User: The target is a bacterial plasmid stabilization protein: MNIEFTKRFRKEFHQLANIGNLAVLVNNAIENILTAKTVSEIKNLKKMTGYKDYYRIRVGSYRIGVKIVNSTVIFSVFDHRKDIYKRFP

The starting binder is a nanobody: QVQLVESGGGLVQAGGSLRLSCTASGYIPSIPVMAWYRQAPGKERELVAAILGSVFPIYADSVKGRFTISRDNTKNTVSLQMDSLKPEDTAVYYCNAVGTLRGETEASHFWGQGTQVTVSS

Where do they meet?

Reply: The site is mostly helical, taking in the target's F9, R10, F13 and H14 and a stretch from N21 to L34, along with I19 and G20 in a loop and F5 on a strand. All three nanobody CDRs and framework residue L47 touch it. Numbering is sequential along each chain, with no antibody scheme. The structures and binding effects described here are computed predictions, however believable, and none is measured. Each mutant is compared with the reference, the best design up to that point.

User: What does G53R/Y59F do?

Reply: The modelled interface deteriorates sharply, and no reliable pose emerges. In the reference, G53 in CDR2 hydrogen-bonds through its backbone to the target's N27, while Y59 only grazes the target's H14. Arginine may be too bulky where glycine sits, but the two substitutions cannot be judged separately.

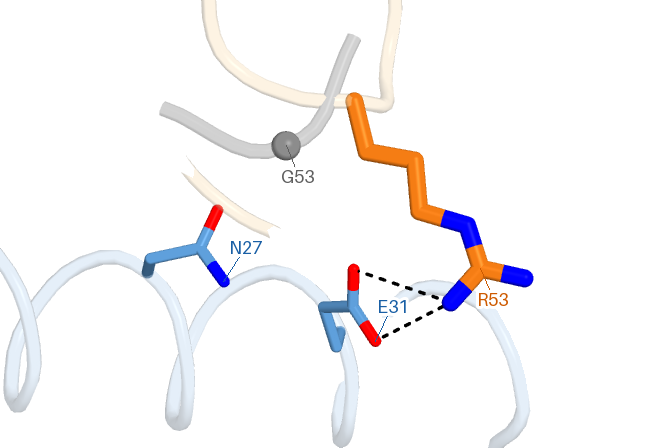
G53R beside the target's N27 and E31, with the old side chain in gray, the new one in orange and target residues in blue. In every panel, a dashed line is a polar contact in that particular model; the description keeps to bonds found in a majority of the models.

User: And V33F/E106S?

Reply: The modelled interface deteriorates. V33 in CDR1 rests on the target's A23 and V24, whereas phenylalanine contacts A23 and F13. In CDR3, position 106 loses its faint touch on the target's N21. The nanobody shifts, and despite new contacts elsewhere, its L47 and A50 leave the target's I19. The larger ring may be displacing it, though E106S could contribute.

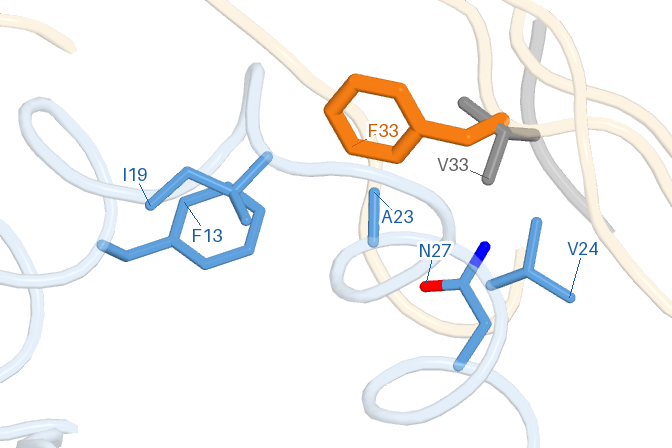
V33F with the target's F13, I19, A23, V24 and N27.

User: How does P32S fare?

Reply: It makes the modelled interface deteriorate severely. P32 in CDR1 lies against the target's V24 and N27, with a backbone hydrogen bond to N27. Serine keeps that packing but loses the bond, the pose moves, and L47 and A50 again come off the target's I19. Proline restricts backbone rotation, so it may hold CDR1 in a shape that seats the rest of the binder.

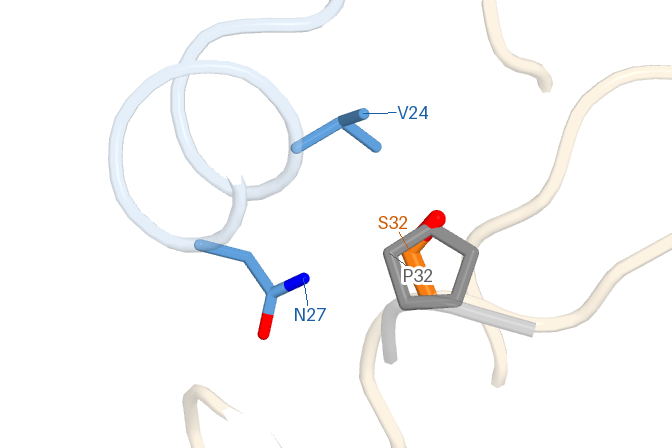
P32S with the target's V24 and N27.

User: What about G53S?

Reply: The modelled interface improves, and this mutant becomes the reference. Serine retains the backbone hydrogen bond to the target's N27 and adds a bond to the target's E31. Nearby, the binder's L52 and F56 gain contact with the target's I30, and V55 with its F5, although L52 leaves F13. A small hydroxyl side chain probably suits this spot because it can bond to a carboxylate while taking little room.

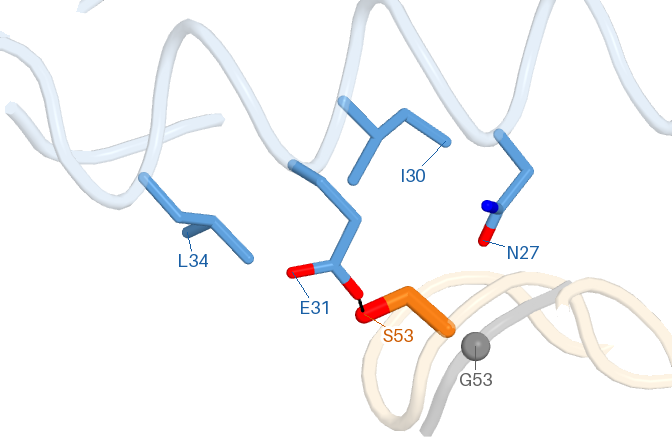
G53S with the target's N27, I30, E31 and L34.

User: What happens with V33W?

Reply: There is a large deterioration in the modelled interface. Tryptophan keeps valine's contact with the target's A23 but trades V24 for F13 and A17. The pose shifts, pulling the binder's L47 and A50 off the target's I19, and L52 off A23. The resemblance to the phenylalanine mutant suggests that an aromatic ring is too large here.

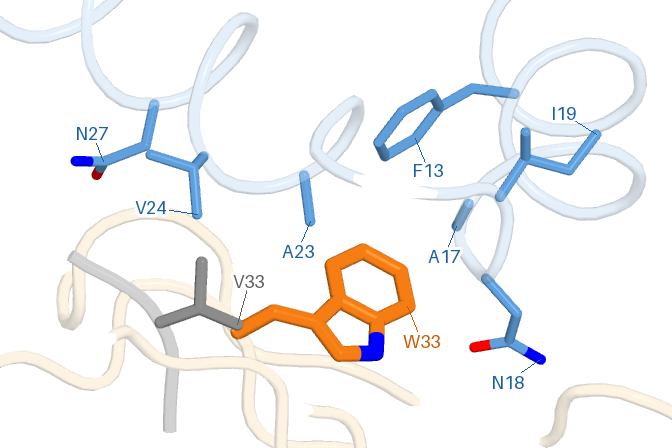
V33W with the target's F13, A17, N18, I19, A23, V24 and N27.

User: What comes of F56G/G99L?

Reply: The modelled interface deteriorates badly, leaving no dependable pose. F56 in CDR2 nestles among the target's F5, F9, R10, F13 and I30, and glycine has no side chain to fill that largely hydrophobic space. This is a likely cause, but leucine also adds bulk in CDR3, where G99 just brushes the target's V24.

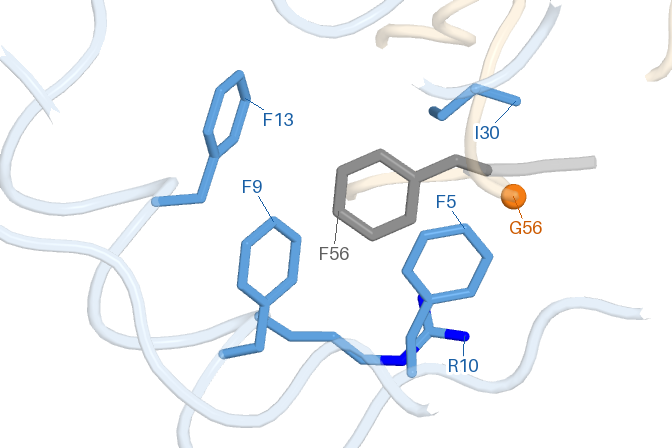
F56G laid onto the reference pose, with the target's F5, F9, R10, F13 and I30.

User: And S53K/P57Y?

Reply: Here the modelled interface deteriorates. Lysine keeps the backbone bond to the target's N27 but loses serine's bond to E31, despite having the opposite charge to glutamate. P57, which hardly reaches the target's R10, becomes a tyrosine with a backbone bond to it. The binder's S54 gains contacts, but L52 leaves the target's A23, V26 and I30. Either the long lysine or the loss of proline could be rearranging CDR2.

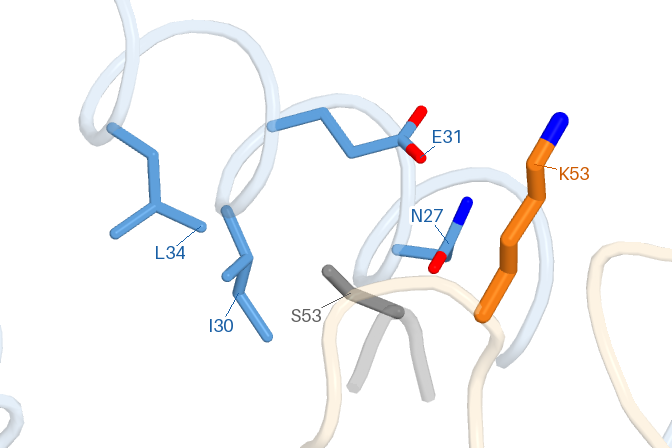
S53K with the target's N27, I30, E31 and L34.

User: What is the result of V33W/A50S?

Reply: The modelled interface deteriorates steeply. Tryptophan again reaches the target's F13 and A17 instead of V24, and the pose moves. A50 in CDR2 rests on the target's I19, whereas serine merely skims H14. V33W alone already does comparable damage, so A50S offers no evident rescue and its own effect is unclear.

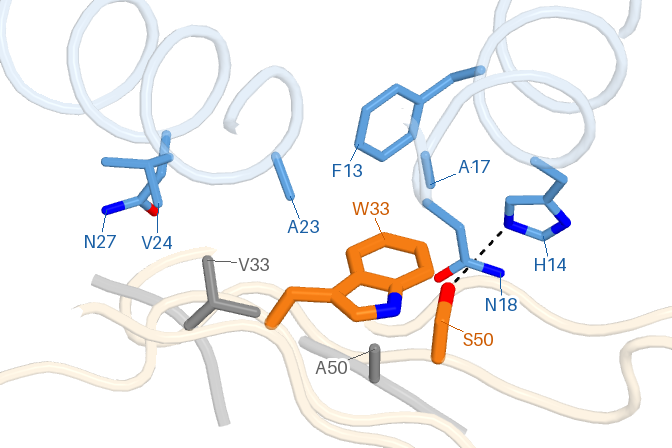
V33W/A50S with the target's F13, H14, A17, N18, A23, V24 and N27.

User: How about P32E?

Reply: The deterioration of the modelled interface is large. Glutamate makes only glancing contact with the target's V24 and N27, where proline sits snugly. As with serine, the nanobody shifts, V33 leaves the target's V24, and L47 and A50 leave its I19. Such similar results from different side chains suggest that what matters is losing proline.

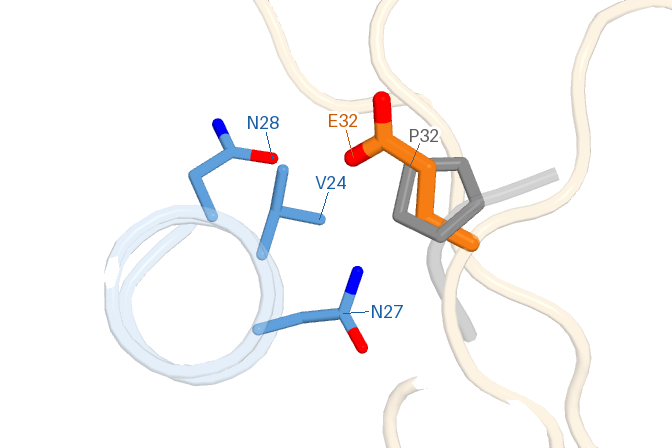
P32E with the target's V24, N27 and N28.

User: What does I58V do?

Reply: The modelled interface is essentially unchanged, so the reference stays. I58 in CDR2 contacts the target's F13 and H14, and valine, one carbon shorter, keeps only F13. Meanwhile the binder's L52 picks up the target's F13, and H109 packs against its I19. Either branched hydrophobic residue seems adequate.

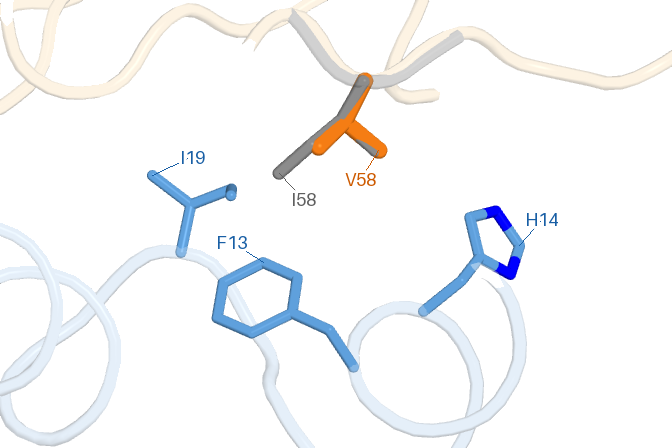
I58V with the target's F13, H14 and I19.

User: And P32I/A107F?

Reply: With this pair the modelled interface deteriorates drastically, and the binder finds no convincing placement. Isoleucine replaces the proline lying on the target's V24 and N27. Phenylalanine replaces a small CDR3 residue that both touches the target's N21 and bonds to it through the backbone. Losing proline might be enough, though the ring could also crowd N21.

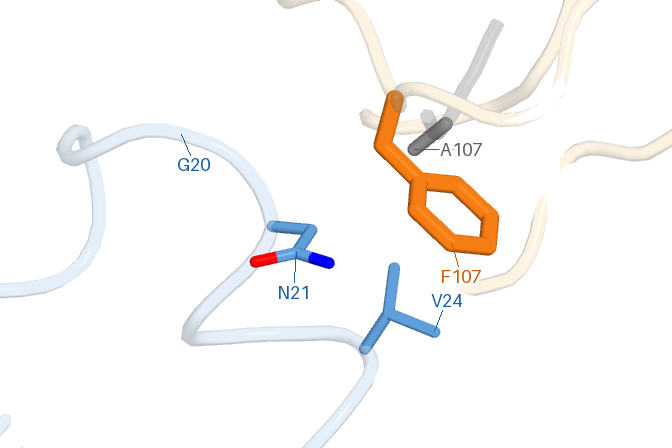
A107F with the target's G20, N21 and V24.

User: What about V55F/E106Q?

Reply: The modelled interface deteriorates greatly, with no trustworthy pose. V55 in CDR2 fits against the target's F5 and L34, where phenylalanine may lack room. E106 has only marginal contact with the target's N21, but both mutants that remove its charge lose ground, so E106Q cannot be assumed harmless.

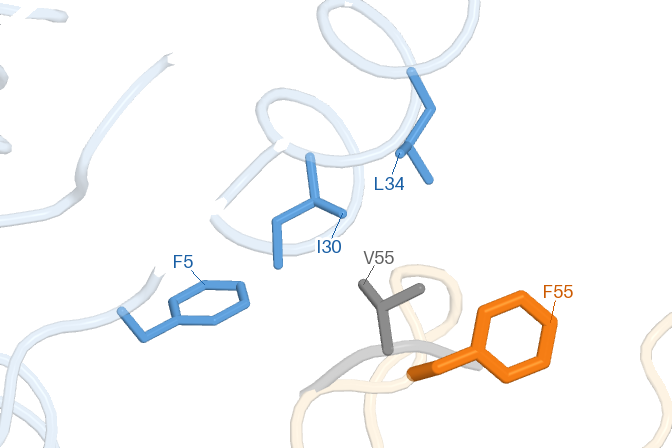
V55F laid onto the reference pose, with the target's F5, I30 and L34.

User: How does F56K/Y59L turn out?

Reply: It brings a severe deterioration of the modelled interface, and no pose is predicted with confidence. Lysine would put a positive charge among the target's F5, F9, F13 and I30, close to the positive R10. That looks costlier than altering Y59, which scarcely meets the target's H14, but neither substitution appears alone.

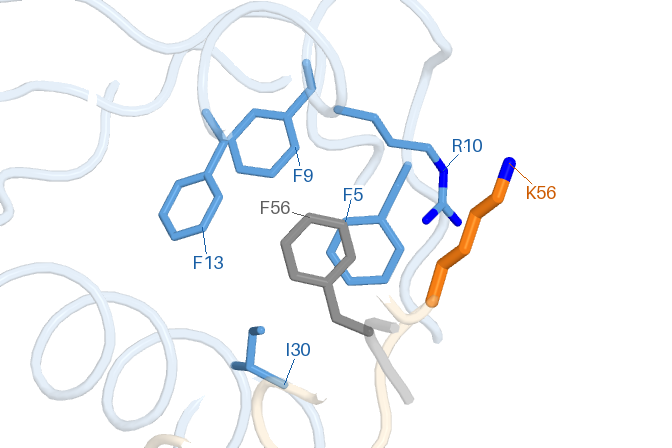
F56K laid onto the reference pose, with the target's F5, F9, R10, F13 and I30.

User: And A50T/L52I?

Reply: The modelled interface deteriorates. Threonine preserves alanine's contact with the target's I19. Isoleucine keeps leucine's contacts with the target's A23 and N27, but gives up V26 and I30 while gaining F13. The binder's V33 also leaves the target's V24, and L47 leaves I19. Both new side chains branch next to the backbone, and either may fit this surface less well.

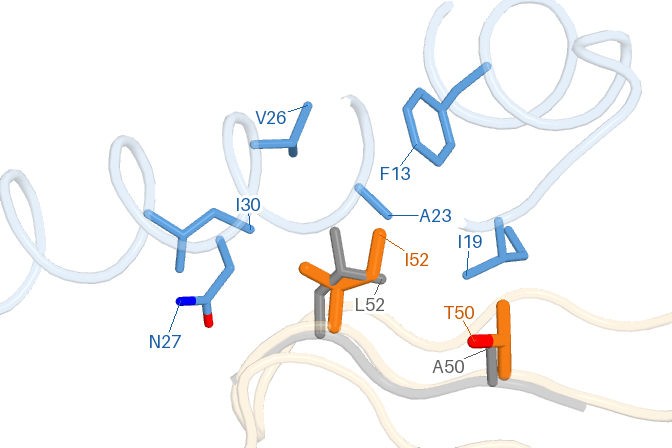
A50T/L52I with the target's F13, I19, A23, V26, N27 and I30.

User: What happens with F56L?

Reply: This substitution makes the modelled interface deteriorate. Leucine still contacts the target's F5, F9, F13 and I30 but no longer R10, and added packing by the binder's L52 and H109 does not compensate. Hydrophobicity seems enough to keep the pose, while a broad aromatic ring probably fills the space better.

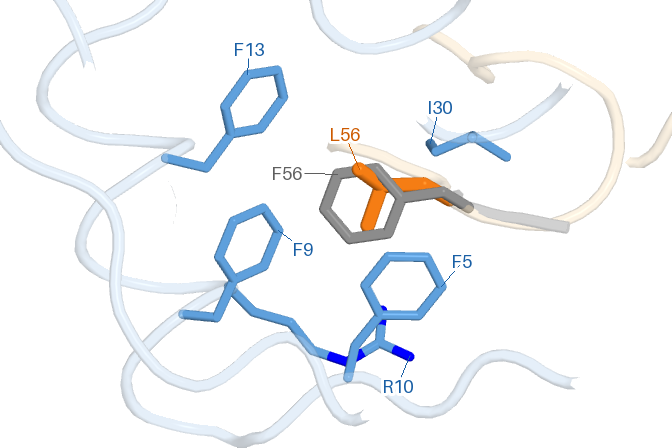
F56L with the target's F5, F9, R10, F13 and I30.

User: What about S30R/T100I?

Reply: The modelled interface improves, making this the reference. In CDR3, threonine only brushes the target's V24, whereas isoleucine packs against it, a natural hydrophobic match. In CDR1, serine has no stable contact and arginine just reaches the target's N28. The binder's I31 gains a backbone bond to the target's N27, V33 gains contact with N27, and L52 regains F13. In exchange, P32 stops packing on the target's V24 and N27, and F56 leaves its I30. T100I has the more direct explanation, but the credit belongs to the pair.

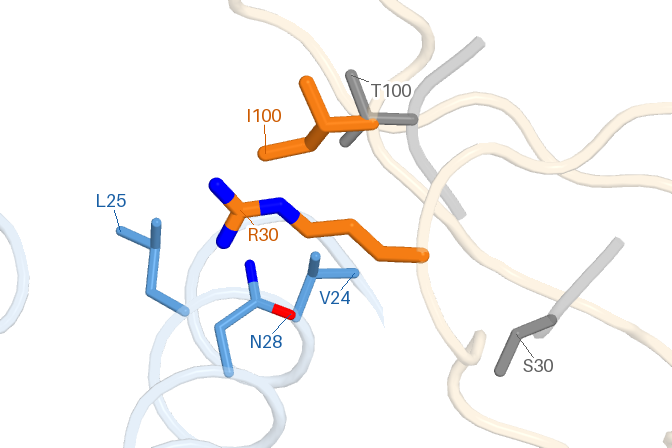
S30R/T100I with the target's V24, L25 and N28.

User: Which design is best overall?

Reply: It is S30R/G53S/T100I, whose modelled interface is confidently predicted and greatly improved over the start: QVQLVESGGGLVQAGGSLRLSCTASGYIPRIPVMAWYRQAPGKERELVAAILSSVFPIYADSVKGRFTISRDNTKNTVSLQMDSLKPEDTAVYYCNAVGILRGETEASHFWGQGTQVTVSS

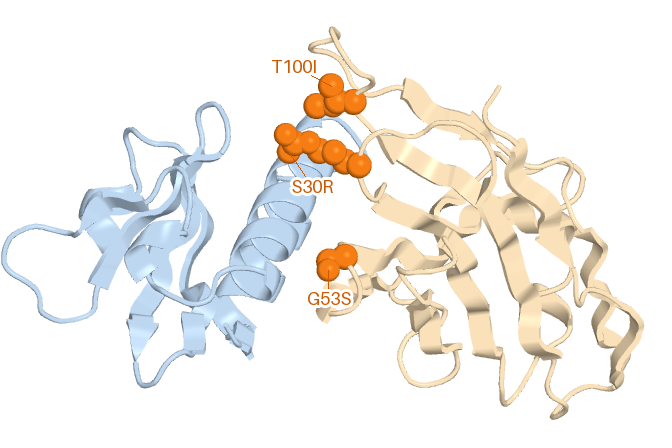
The final complex, with the target in pale blue, the binder in pale orange and the side chains that differ from the start as orange spheres.

User: So what does this target want from a binder?

Reply: The predictions favor a closely fitted, hydrophobic CDR2. That means aromatic F56 against the target's F5, F9, R10 and F13, L52 along the helix bearing A23 and V26, compact V55 by F5 and L34, and isoleucine or valine at 58 against F13. A small serine at 53 supplies hydrogen bonds to the target's N27 and E31.

In CDR1 they favor a small hydrophobic residue at 33 and proline at 32, probably for loop shape. In CDR3, I100, introduced together with R30, joins V98 on the target's V24, while A107 and H109 bond to its N21 and I19. The binder's L47 and A50 should stay on I19, a contact lost in every shifted pose.

The predictions argue against replacing P32, putting aromatics at 33, or making 56 smaller or charged. Long basic residues at 53, branching next to the backbone at 50 or 52, and rings at 55 or 107 also look unfavorable, though that evidence comes only from paired substitutions.